Designing a minibinder against a thiamine-binding protein domain

The surface that this binder covers is made of a helix, the strands beside it and a loop that presents a proline and a methionine. It belongs to a thiamine-binding protein domain-containing protein, and the binder is a helical chain of 83 residues. Every structure and binding outcome here comes from computation, with nothing measured.

The target sequence is: MAVVEVSIIPIGTETPSLSRYVAECHRVLQKAEGVKYQLTPMNTILEGELDKILSLVRELHEVPFRAGVQRVVTSVKIDDRRDKHLTMQGKVKAVEEKLKSAF

The starting binder sequence is: GREARLEEYIQFQRRVTRAEGYSEEEIEEHIARIRVSPDMTIMLMVLIYLSNGEIDEAEKFLRRFGSLISDEALHWEVIKEYQ

Computed backbone of the complex, before any changes:
Amino acid sequence: MAVVEVSIIPIGTETPSLSRYVAECHRVLQKAEGVKYQLTPMNTILEGELDKILSLVRELHEVPFRAGVQRVVTSVKIDDRRDKHLTMQGKVKAVEEKLKSAF
Amino acid sequence: GREARLEEYIQFQRRVTRAEGYSEEEIEEHIARIRVSPDMTIMLMVLIYLSNGEIDEAEKFLRRFGSLISDEALHWEVIKEYQ
């Protein structure tokens, strides 16, 4: 599981469709499966499996181009921690599954 | 006027981004983009209110700052989808 911050900044944005591409990106986020998202005033926070997140970011990056933008700078910050919570969570799950199987 | 409304919107954006914990450098870059065009951030704020279930707040926000954007009808269309 990873937490990712993504910012998509169109460059040279004199087109009347700036608001439209934001709305389209949100529709892409709403349809995404297996990824949680939270909009913030300056970026979007994504949580989920990294491969799914990166595929989603690639799709979001394309949206401004469909709306007529000619240059996009996309920033991605990946926080992917595997050293602590996986061990603890796996241990708790194994205990819970053993309790279920006793029935 | 428009200039006064834009400054009011910028002050609003400073408050919300500062509350989110962004650095002054990040906030100033954000504000600089708003001065070029506030349209993108206004749609984003509408969507934030709507995603939080705050439809009345989205409407109040758009009534307050809608004069700053070029495609106000699109923003109202988005709000209607949540009603």

At the start, the binder's first two helices meet target P41 and M42, its third lies across target V22 and L39, and its fifth reaches target S19 and R20. Each design is compared with the reference, meaning the best design so far.

How would you characterise the effect of E20K and M43K on binding? It is predicted to be very unfavourable. In the reference, binder E20 rests against target P41, and binder M43 against S19, V22 and A23 of the target helix. Burying a lysine's charge in place of that methionine could be costly, but the variant has no reliable pose, so the cause stays uncertain.

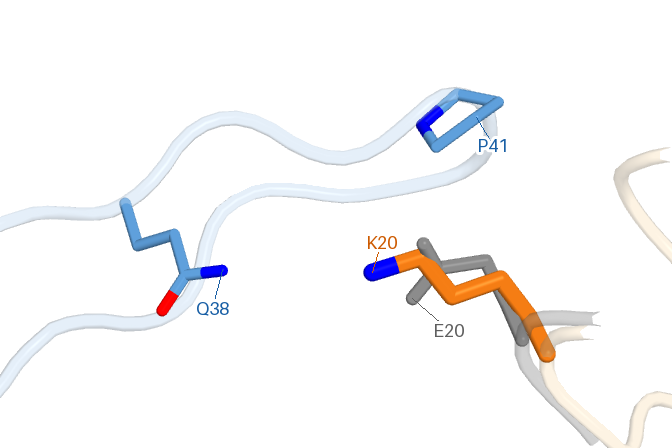
E20K near target Q38 and P41, with the variant laid onto the earlier pose, the old side chain gray, the new one orange and target residues blue. In every panel, a dashed line is a polar contact in that particular model; a bond that most other predictions lack is treated as absent in the text.

True or false: the variant with E20L and V78A binds less tightly than the reference? True, it is predicted to bind far less tightly. Binder L20 keeps target P41 and adds V95, while A78, in the fifth helix, meets target S19. The pose shifts, however, and binder D39, M40 and M43 all lose contacts with the target helix. That rearrangement may outweigh the added nonpolar contact.

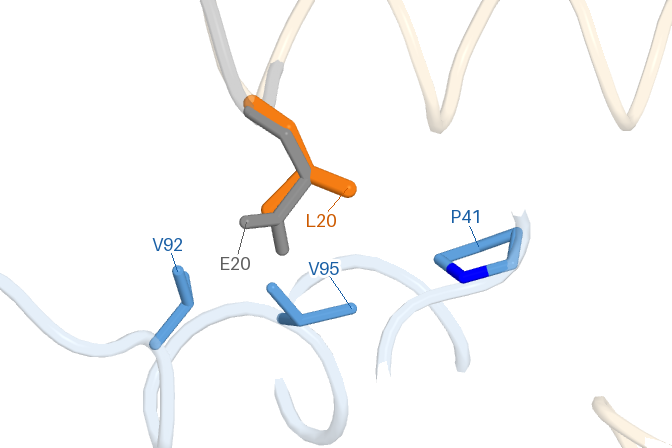
E20L with target P41, V92 and V95, the old binder laid onto the new pose.

Could M40V and E54R give the binder a tighter hold? Yes, the predicted hold is tighter. In the third helix, the compact V40 keeps target Y21 and V22 and trades P10 for L18. Binder E54, in a loop, had no lasting contact, whereas R54 lies against target L99 and hydrogen-bonds to its backbone. A closer fit or the longer reach could explain the gain, and both mutations enter the reference.

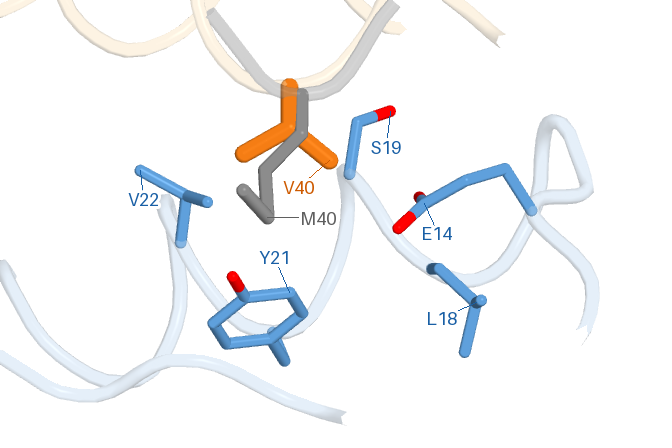
M40V with target L18, Y21 and V22, the old binder laid onto the new pose.

What does L44R do to how well the binder recognises the target? Predicted recognition suffers badly. Binder L44, in the third helix, sits against the nonpolar target residues V22, L39 and P41. Arginine exchanges these for hydrogen bonds to target T44 and the backbone of T40 and N43. Meanwhile binder L74 leaves target R20, and binder E81 loses its salt bridge to target R27. In this setting, the new bonds apparently do not cover the losses.

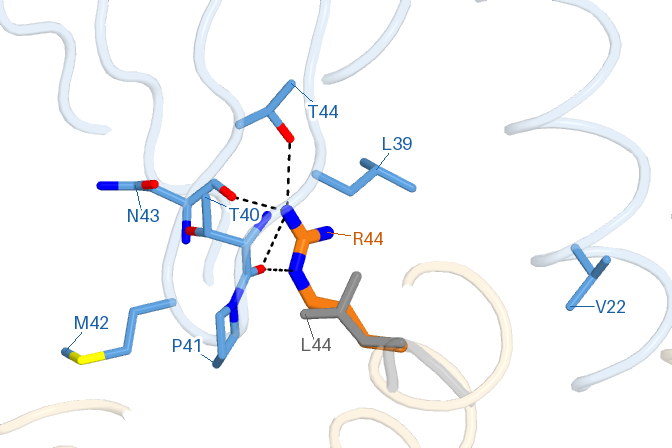
L44R among target V22, L39, T40, P41, N43 and T44.

Imagine a binder that differs from the reference only by R33V and F61Y: how would its affinity compare? Its predicted affinity is much lower. Binder R33, in the second helix, lies against target I9, and binder F61, in the fourth, against target F103. Valine shortens the reach and tyrosine adds a polar hydroxyl, but without a trustworthy pose we cannot say which matters.

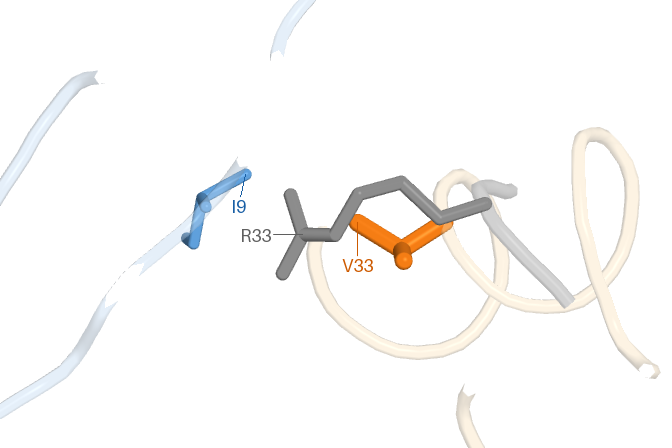
R33V beside target I9, the variant laid onto the earlier pose.

How, does S51D change binding? It boosts predicted binding. Binder S51, in the third helix, only grazes target H26 and L39. Aspartate reaches further, nestling against target H26 and Y37 and hydrogen-bonding to each. A carboxylate suits ring side chains that can donate hydrogen bonds, which is the likely explanation. This mutation comes alone, so it earns the credit and joins the reference.

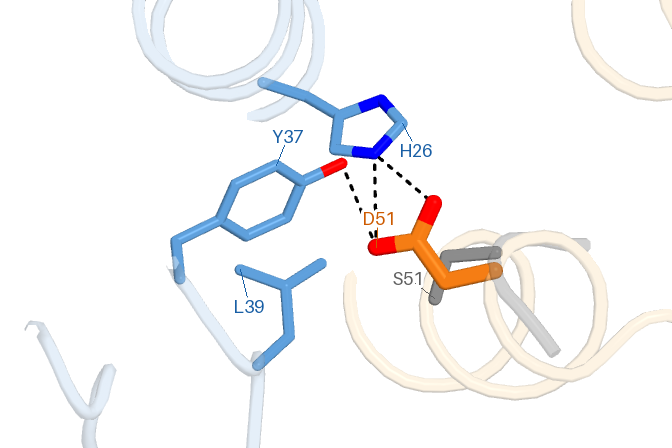
S51D with target H26, Y37 and L39.

What is the effect of Y22F, E26V and D39H together? It is strongly unfavourable in the prediction. Binder F22, a loop residue, still touches target M42 but lacks the hydroxyl that bonded to target N43. Binder V26 also meets M42, and binder H39 bonds to target T15. The pose moves, pulling binder V40 off target L18, Y21 and V22, and those losses probably outweigh the additions.

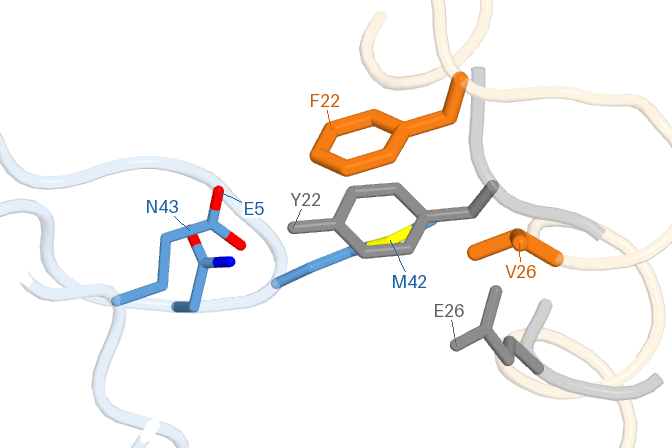
Y22F and E26V with target E5, M42 and N43.

True or false: combining L44R, A73E and L74F makes the binder bind less tightly than the reference? False, it is predicted to bind more tightly, and all three are carried forward. Binder R44 again bonds to target T44 and the backbone of T40 and N43. In the fifth helix, F74 keeps target R20 and extends to A23, while E73 makes no lasting contact. Binder L47 also gains target L39.

Recall that L44R alone did badly. Here D51 is already present and the larger F74 covers more of the target helix, so perhaps the arginine pays only when the rest of the interface is well supported. No single mutation can claim this gain.

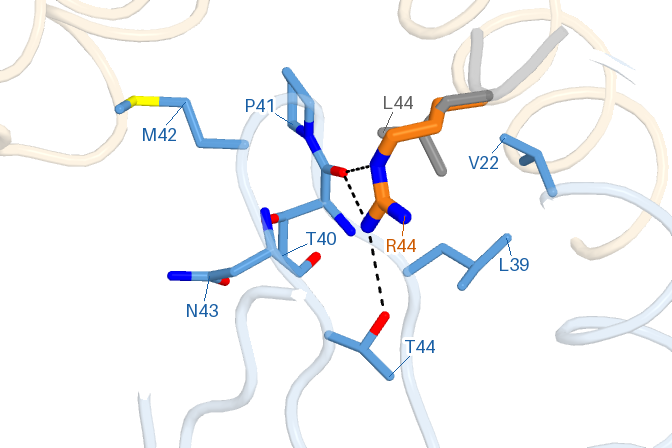
L44R with target V22, L39, T40, P41, N43 and T44.

Could E20D tighten the hold? No, the predicted hold stays similar, and the reference is kept. The shorter acid, in the binder's first helix, gives up target P41 and forms a salt bridge with target K98. The trade appears to be even.

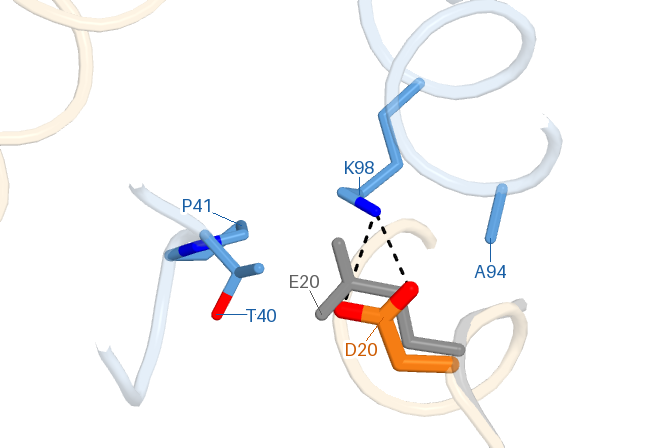
E20D near target P41 and K98, the old binder laid onto the new pose.

How do S37F and H75R affect recognition of the target? Predicted recognition suffers. Binder S37, in a loop, hardly reaches target L18, whereas F37 spreads over target T13, E14, T15 and S19. Binder H75 only brushed target S19, and R75 finds no lasting partner. Binder V40 loses target L18 and binder M43 loses target S19, suggesting that the new ring's contacts come at the third helix's expense.

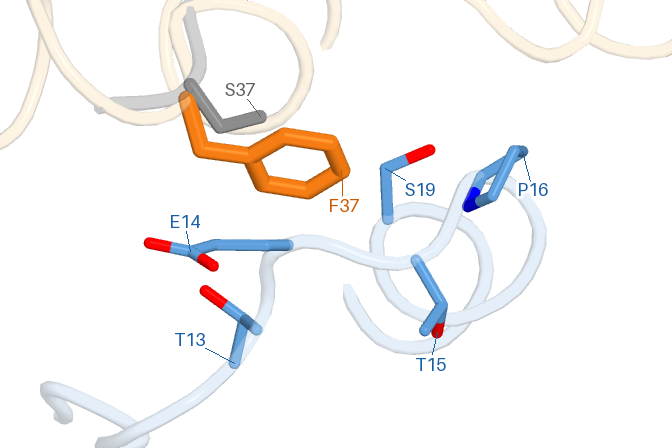
S37F with target T13, E14, T15 and S19, the old binder laid onto the new pose.

Suppose the reference acquires I48V, D51N and H75Q: where would its affinity stand? It is expected to be lower. Binder V48, in the third helix, keeps target L39 and T40 but swaps P41 for L99. Binder N51 still bonds to target Y37 but lets go of H26, and binder Q75 remains marginal. The result fits a preference for aspartate at 51, though the smaller valine may share the blame.

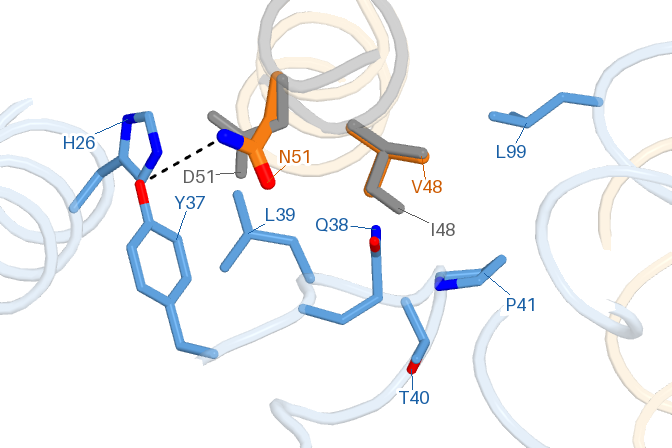
I48V and D51N with target H26, Y37, L39, P41 and L99, the old binder laid onto the new pose.

What, briefly, do Y22E, R44E and V78S do to binding? They erode predicted binding severely. Binder E22 stays on target M42 but drops the bond to N43. Binder E44 cannot donate hydrogen bonds as arginine does, and merely skims target V22 and P41. Binder S78 loses a faint contact with target A23. With binder L47 also leaving target V22 and L39, the centre of the interface seems to come loose.

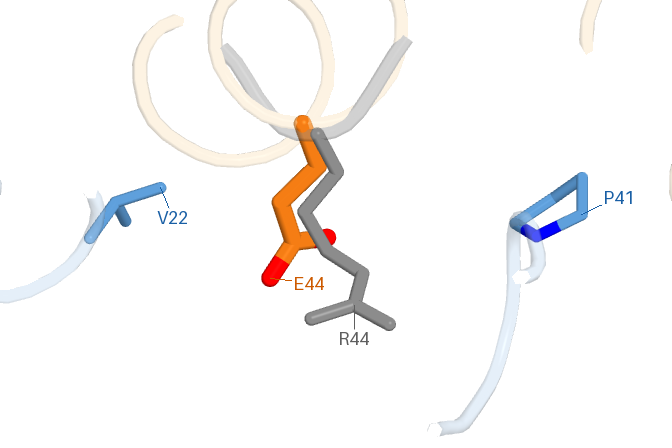
R44E near target V22 and P41, the old binder laid onto the new pose.

How would you describe the effect of R44W and I48F? The predicted effect is very unfavourable. Binder W44 covers target V22, L39, P41 and N43 and keeps a bond to the T40 backbone, but loses those to N43 and T44. Binder F48 retains the isoleucine's partners and adds target L99. Two large rings may crowd this part of the third helix, since binder L47 loses target L39.

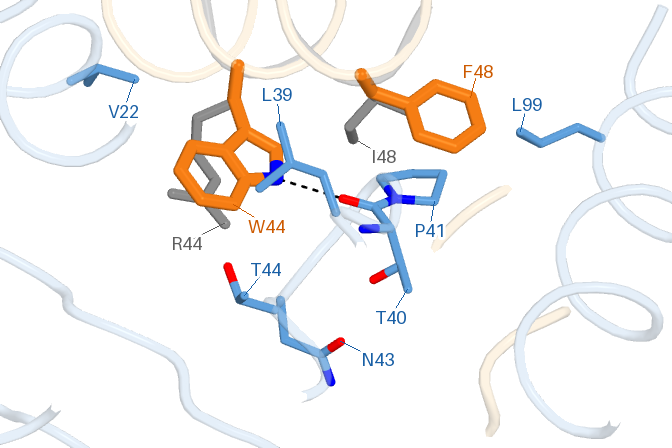
R44W and I48F with target V22, L39, T40, P41, N43, T44 and L99, the old binder laid onto the new pose.

True or false: the V16F variant binds less tightly than the reference? False, predicted binding is roughly equal, so V16 stays. In the binder's first helix, F16 keeps target P41 and reaches K98 and L99, while binder E20 loses P41. Extra contact at this edge seems to buy little.

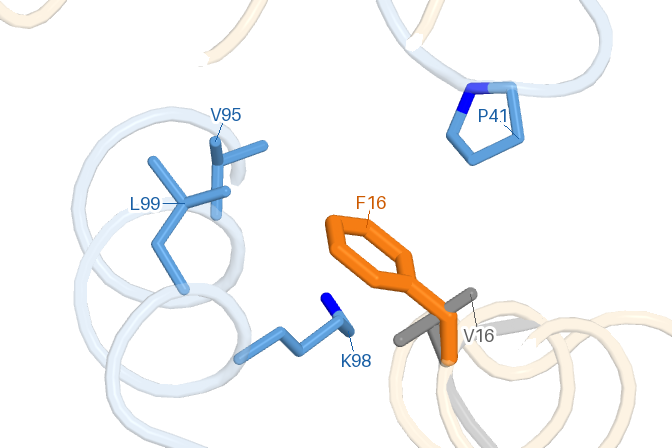
V16F with target P41, K98 and L99, the old binder laid onto the new pose.

Could L47A and D71Q strengthen the binder's grip? No, the modelled grip is much looser. Binder L47 spans target V22, H26 and L39, but alanine reaches only H26, probably leaving a gap between the target's helix and strand. In a binder loop, Q71 touches target P16 and S17 but lacks the aspartate's hydrogen bond to S17. Either loss could contribute.

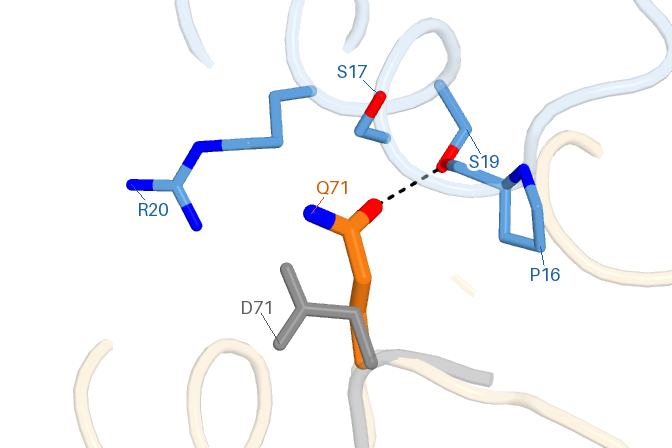
D71Q with target P16, S17, S19 and R20, the old binder laid onto the new pose.

What happens to recognition with E20F, L47F and F74I? It declines in the prediction. Binder F20 adds target T40, V95 and K98 to its contact with P41. Binder F47 trades target L39 for A23, and I74 keeps target R20 but loses A23. Once again, gains at the edge seem not to make up for a changed fit at the centre.

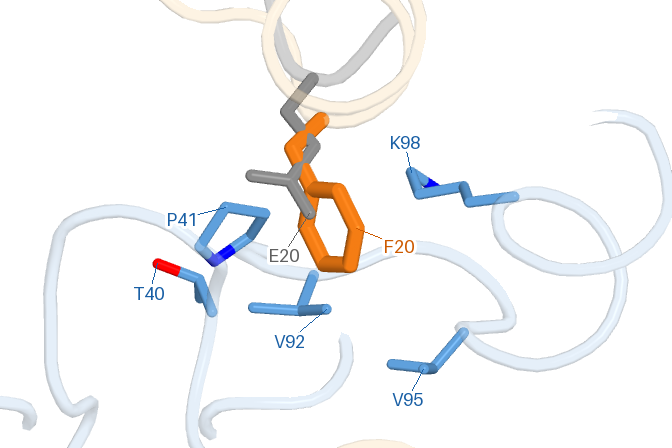
E20F with target T40, P41, V95 and K98, the old binder laid onto the new pose.

Picture the reference with L47H and D51W: how would its affinity compare? It is predicted to be far lower. Histidine puts a polar ring where leucine met target V22 and L39, and tryptophan replaces the carboxylate that bonded to target H26 and Y37. Both seem poorly matched to these neighbours, but no dependable pose emerges to confirm it.

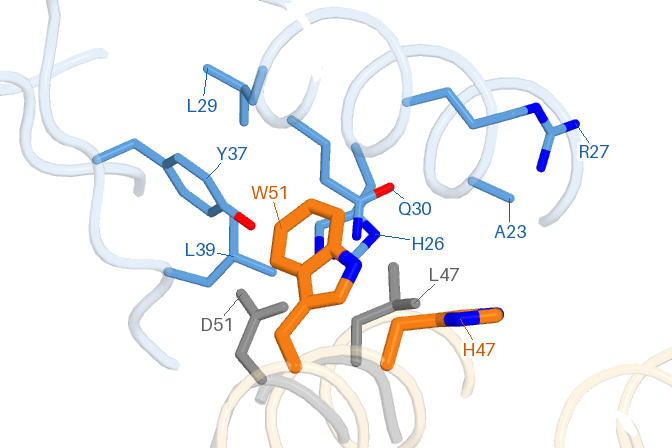
L47H and D51W near target H26, Y37 and L39, the variant laid onto the earlier pose.

The best design overall carries M40V, L44R, S51D, E54R, A73E and L74F. It is predicted to bind far better than the start, and its modelled interface is confident, although R54's earlier contact with target L99 is no longer among its steady ones.

Its sequence is: GREARLEEYIQFQRRVTRAEGYSEEEIEEHIARIRVSPDVTIMRMVLIYLDNGRIDEAEKFLRRFGSLISDEEFHWEVIKEYQ

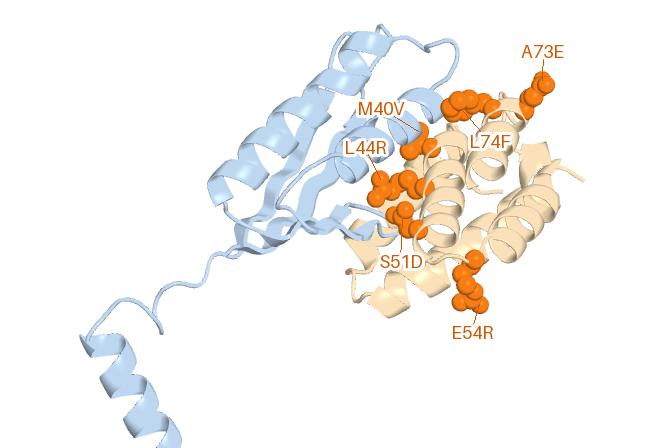
The final complex, with the target pale blue, the binder pale orange and the side chains that differ from the start as orange spheres.

What, then, does this target want? The predictions favour a binder whose third helix carries the interface, with moderately sized nonpolar side chains: V40 and M43 on the target helix, L47 between target V22, H26 and L39, and I48 over target L39 to P41. The clearest single preference is aspartate at binder 51, facing target H26 and Y37. Arginine at binder 44 suits the backbone around target T40 and N43, but is favoured only alongside D51, E73 and F74, whose ring covers target R20 and A23. The best design also keeps binder Y22 bonded to target N43 and binder D71 to target S17.

The predictions disfavour designs that put lysine at binder 43, acid at 44, bulky rings at 44 and 48 together, or alanine or a ring at 47, though all these were tested with other mutations. Added contacts from binder 16 and 20 toward target V95 and K98 bring no predicted gain, and new contacts are best avoided when they pull the third helix from its seat.